User: The target is a PTS EIIA type-2 domain-containing protein from Erysipelotrichaceae, and the binder is a nanobody.

Target sequence: MHFDTKEEILDFMIKKLEAENAVKPGFRKSVYKREKIGSTLLENGVAIPHGMPTEVNKTSIVVATLENPVKWSSHWADLIILLAVPENNANEFESMIIELYSLISNTEIIKTIKNAVHVDELL

Starting nanobody: QVQLVESGGGLVQAGGSLRLSCAASGRTFNIYSMGWFRQAPGKEREFVAAINNGGDSTYYADSVKGRFTISRDNAKNTVYLQMNSLKPEDTAVYYCAAKTISIFDPDSPSSYKYWGQGTQVTVSS

What is the site like?

Expert: It spans two helical stretches of the target, around R34 and I97, and loops including T40 and H50. Numbering is sequential along each chain, not an antibody scheme. All structures and outcomes here are computed, and no affinity is measured. Each mutant is compared with the reference, the best design so far.

User: Suppose the binder carries I31L in CDR1. Is it predicted to bind more poorly?

Expert: No, about as well, so the reference stays. Isoleucine rests against the target's I98 and Y101. Leucine, similarly sized and hydrophobic, keeps both and adds L42 and I97 without benefit.

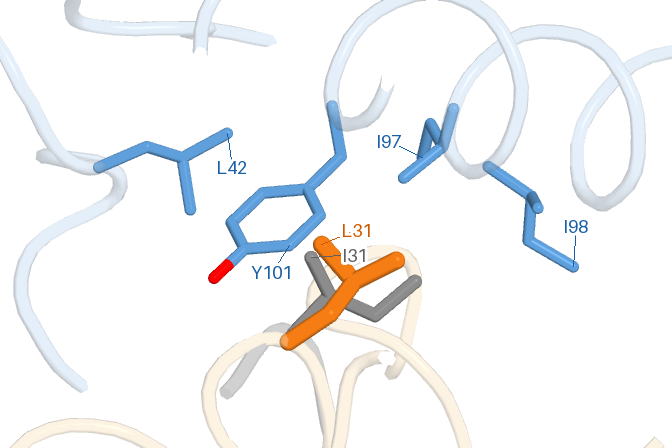
I31L beside target L42, I97, I98 and Y101, with the old side chain gray, the new one orange and target residues blue. Throughout, dashed lines are the polar contacts of just the one model drawn; a bond that most other predictions lack is treated as absent in the text.

User: Is I31S a predicted upgrade or downgrade?

Expert: A large downgrade, with no reliable binding pose. Small, polar serine probably cannot cover the hydrophobic patch at the target's I98 and Y101.

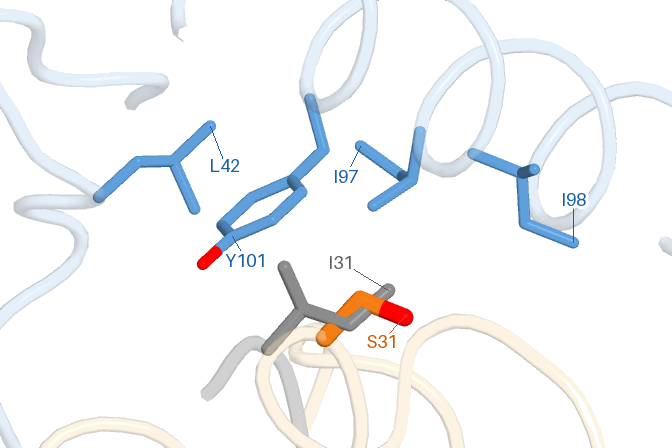
I31S near target L42, I97, I98 and Y101.

User: Should I expect I31V with CDR3's T100L and F104Y to leave binding intact, or change it?

Expert: Expect a change for the worse. Valine trades the target's I98 for I97, and leucine cannot keep threonine's hydrogen bond to target E94. Tyrosine bonds to the target's S30 backbone but loses phenylalanine's contact with H50. No single replacement can be blamed.

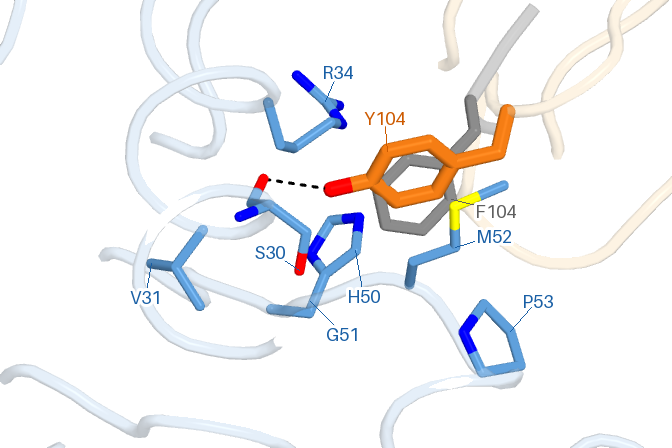
F104Y among target S30, R34, H50, G51 and M52.

User: Can R27Y, T28A and I31P in CDR1, plus I101F in CDR3, be regarded as beneficial?

Expert: No, they are predicted to be detrimental. Position 27 stays peripheral and alanine still meets the target's Y101, but proline loses I98. Phenylalanine at 101 keeps a backbone hydrogen bond to target R34 while losing the one to H50 and the contact with L42. The larger ring may fit less well, though it is not tested alone.

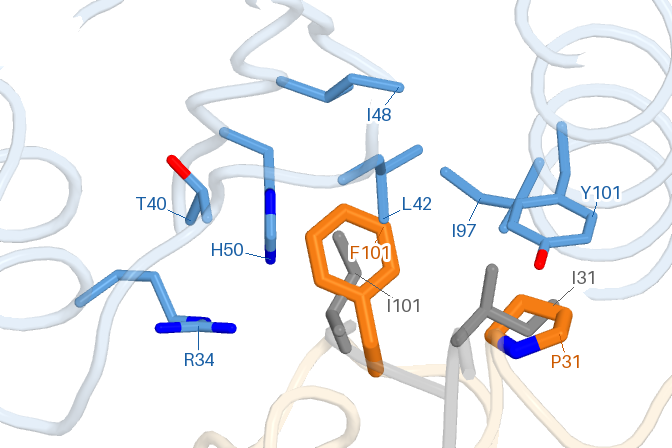
I101F and I31P with target R34, H50, I97 and Y101.

User: Suppose CDR3 carries S102Y. Does predicted binding get poorer?

Expert: Yes. Serine touches the target's F93 and hydrogen-bonds to E94. Tyrosine keeps F93, reaches H50 and P53 and bonds to the G51 backbone, but both it and binder T100 lose their bonds to E94. Accommodating the ring may disturb the loop.

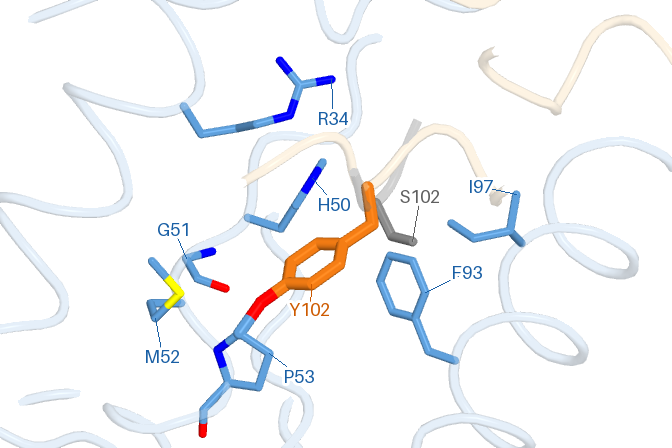
S102Y near target H50, G51, P53 and F93.

User: Is Y32M, S57H, I101V and S102Y together an upgrade or a downgrade?

Expert: A large predicted downgrade, and no pose is trustworthy. Binder Y32 in CDR1 and S57 in CDR2 only graze the target, whereas I101 nestles among its T40, L42, I48 and I97. Shortening that side chain may compound the cost of S102Y.

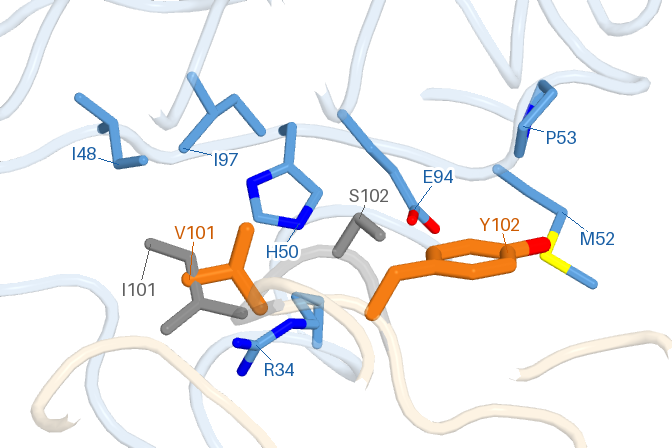
I101V and S102Y near target R34, I48, H50 and I97.

User: Should I expect F104T to preserve binding or change it?

Expert: Change it, for the worse, the prediction says. Phenylalanine lies against the target's S30, R34, H50, G51 and M52, while threonine merely brushes I37. It seems too small to fill the ring's place.

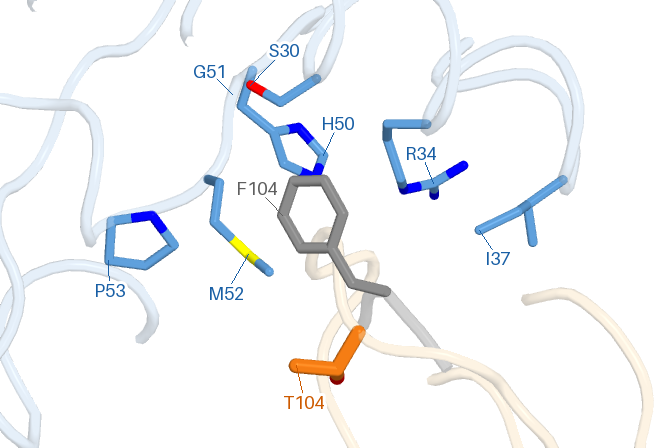
F104T with target S30, R34, I37, H50 and M52.

User: Can N52F in CDR2 be regarded as beneficial?

Expert: Yes, predicted binding improves, and this mutant becomes the reference. Asparagine meets only the target's G38, while phenylalanine also covers R34 and I37. The gain plausibly comes from burying more nonpolar surface.

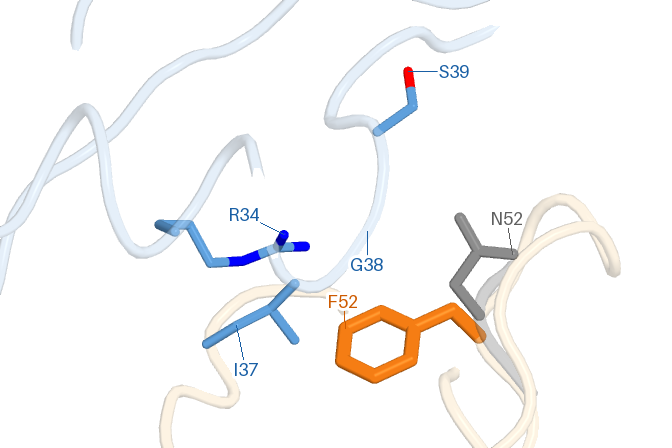
N52F beside target R34, I37 and G38.

User: Suppose Y32K, F52R, S57N and S102R are added. Is this a poorer binder?

Expert: Yes, far poorer by prediction, with no dependable pose. The ring at 52 is gone, and three positive charges arrive at a site containing the target's K33 and R34. Repulsion and lost packing are both possible causes.

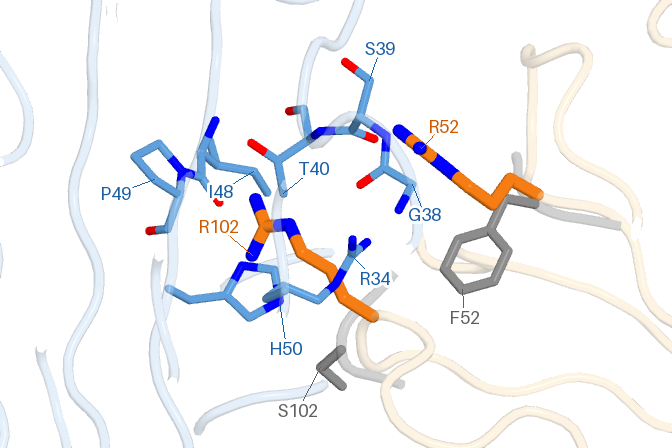
S102R and F52R laid onto the earlier design's pose, near target R34, G38, T40 and H50.

User: Is Y59M in CDR2, with K99R and F104M, an upgrade or a downgrade?

Expert: A predicted downgrade. Tyrosine 59 lies against the target's I37 and hydrogen-bonds to its backbone, whereas methionine makes no lasting contact. Arginine preserves lysine's salt bridge to target E94, but methionine 104 gives up S30 and H50. Either lost ring could matter.

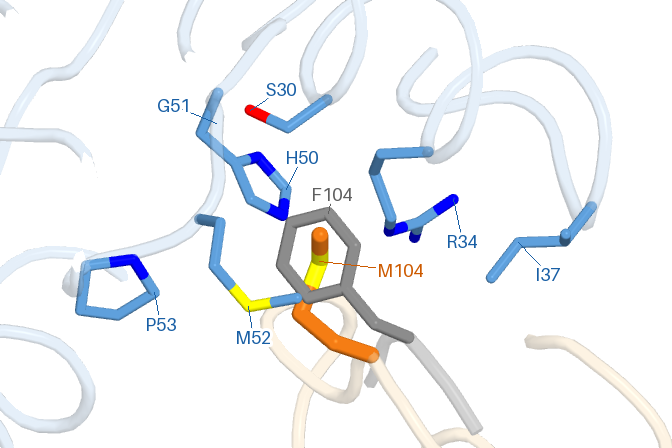
F104M among target S30, R34, H50, G51 and M52.

User: Should I expect I31E, Y32E and F52G to leave binding intact?

Expert: No, expect it to be much worse, with no credible pose. Glutamates bring charge toward the target's hydrophobic I97 and I98, and glycine removes the side chain covering R34 and I37. Their separate costs are unknown.

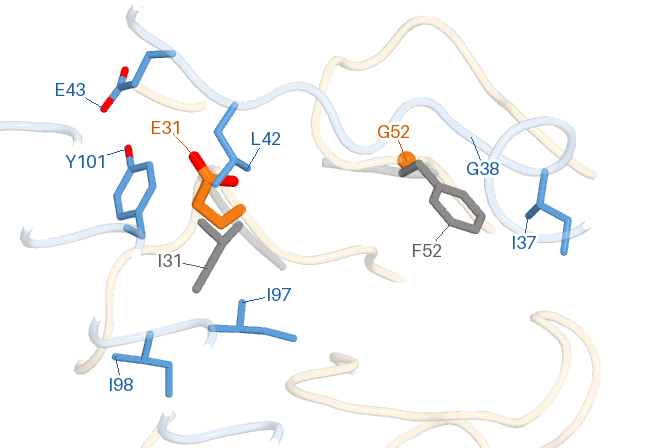
I31E and F52G laid onto the earlier design's pose, near target I37, G38, I97, I98 and Y101.

User: Can T28W, N53H, T100D and F104Y be regarded as beneficial?

Expert: Yes, they are predicted to help, giving a new reference. Tryptophan 28 adds the target's I98 to threonine's contact with Y101. In CDR2, histidine 53 meets target T40 and bonds to the L41 backbone, where asparagine hardly reaches. Tyrosine 104 keeps an aromatic ring and adds hydrogen bonds to the target backbone at S30, H50 and M52.

Aspartate 100, however, swaps a hydrogen bond for a like charge beside target E94, so it may simply be tolerated. F104Y also appears in an earlier, poorer mutant, and the credit belongs to the set.

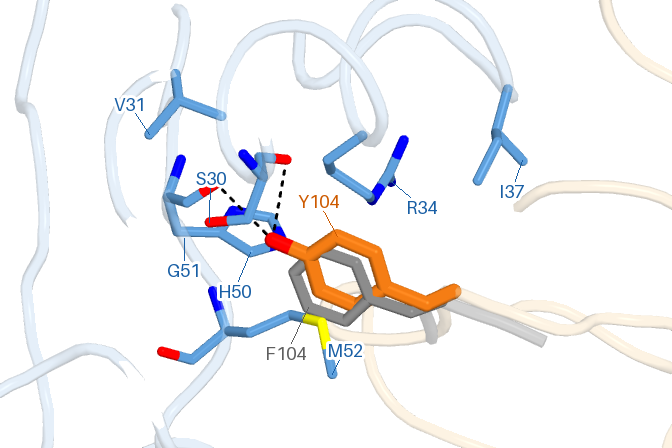
F104Y among target S30, R34, I37, H50 and M52.

User: Suppose I31L, D100I, S102L and Y104M follow. Is predicted binding poorer?

Expert: Yes, much poorer. Isoleucine 100 removes the charge clash and leucine 102 adds the target's H50 and P53, but leucine 31 loses I97. Methionine 104 forfeits tyrosine's hydrogen bonds, and binder H53 loses its bond to target L41. These polar losses may outweigh the added packing.

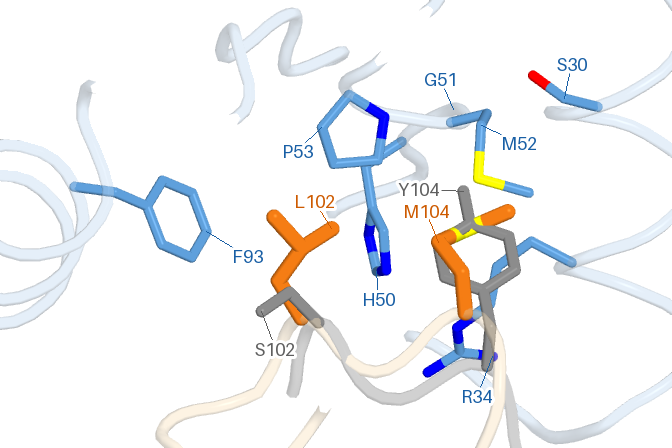
Y104M and S102L near target S30, R34, H50, P53 and F93.

User: Is I31Y an upgrade or a downgrade?

Expert: A predicted downgrade. Isoleucine spans the target's I97, I98 and Y101, while tyrosine keeps only Y101. Alongside the leucine and serine results, this suggests a preference for a medium-sized aliphatic side chain.

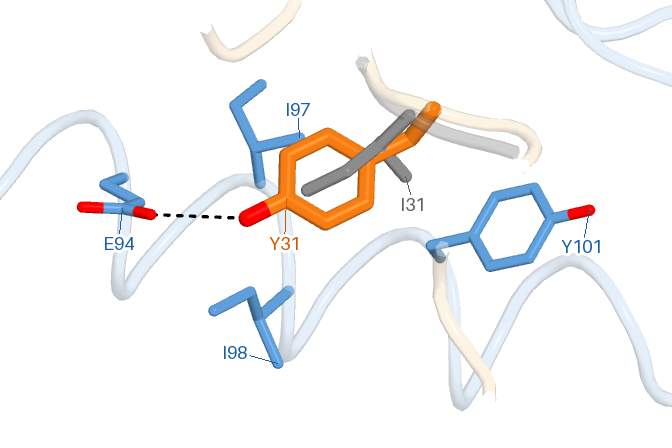
I31Y beside target I97, I98 and Y101.

User: Should I expect H53M, S102I and Y104L to preserve binding or change it?

Expert: Expect a large change for the worse. Methionine 53 reaches the target's I48 and isoleucine 102 adds P53 and A90. Yet the hydrogen bonds from binder positions 53 and 104 to the target backbone vanish. Hydrophobic contact seems a poor substitute for them.

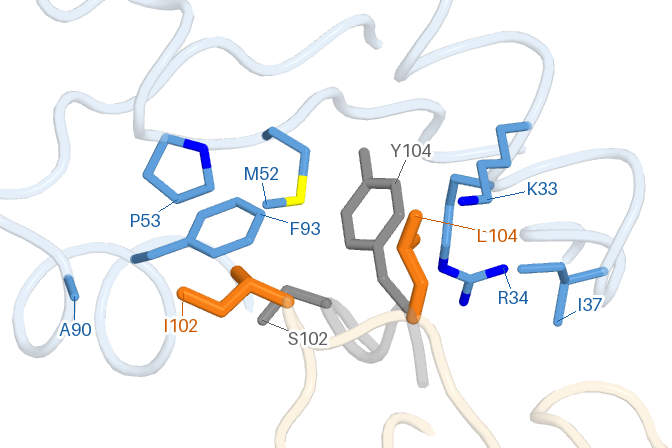
Y104L and S102I near target R34, I37, M52, P53 and F93.

User: Can F52M, S102L and CDR3's P106V be regarded as beneficial?

Expert: Yes, the prediction improves, and this becomes the reference. Leucine 102 extends serine's contact with target F93 to H50 and P53. Methionine 52 loses R34 and only skims I37 and G38, while valine, like proline, grazes I37. Leucine is the likeliest contributor, but it is not isolated and also occurs in a much poorer mutant lacking Y104.

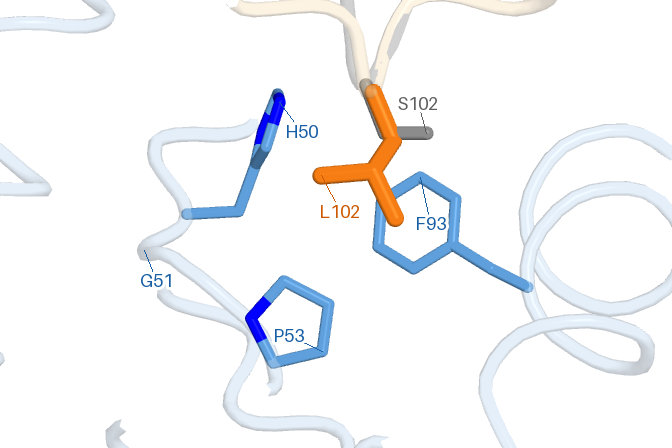
S102L beside target H50, G51, P53 and F93.

User: Which design is best overall?

Expert: That last mutant, predicted to bind far better than the start, with a confidently modelled interface. It carries T28W, N52M, N53H, T100D, S102L, F104Y and P106V.

Final nanobody: QVQLVESGGGLVQAGGSLRLSCAASGRWFNIYSMGWFRQAPGKEREFVAAIMHGGDSTYYADSVKGRFTISRDNAKNTVYLQMNSLKPEDTAVYYCAAKDILIYDVDSPSSYKYWGQGTQVTVSS

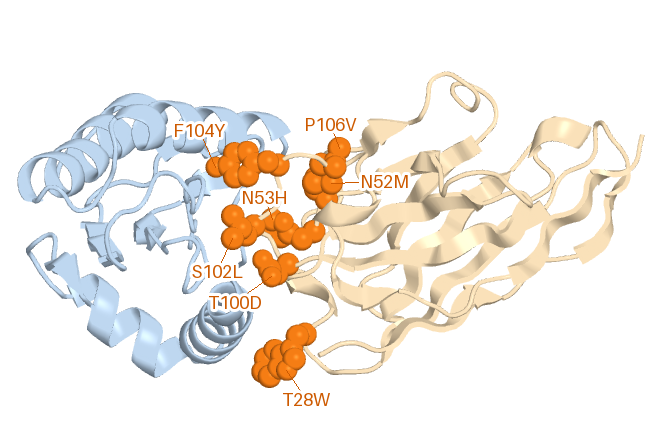
The final complex, target pale blue and binder pale orange, with side chains that differ from the start as orange spheres.

User: What does this target want from a binder?

Expert: The predictions favor hydrophobic cover for the target's I97, I98 and Y101, from isoleucine or leucine at binder position 31, with tryptophan at 28 in the best design. In CDR3, they favor I101 against target I48 and I97, and an aromatic ring at 104 against R34 and M52. Leucine at 102 appears to suit target P53 and F93.

The best design also bonds to exposed target backbone through H53, Y59 and Y104, and meets target E94 with Y32, K113 and Y114. Phenylalanine helps at 52 but is not essential.

The predictions disfavor serine or tyrosine at 31, tyrosine at 102 and loss of the ring at 104. Mutants adding several charges also fare badly, as do those trading bonds to the target backbone for hydrophobic contact, though both lessons rest on combined replacements.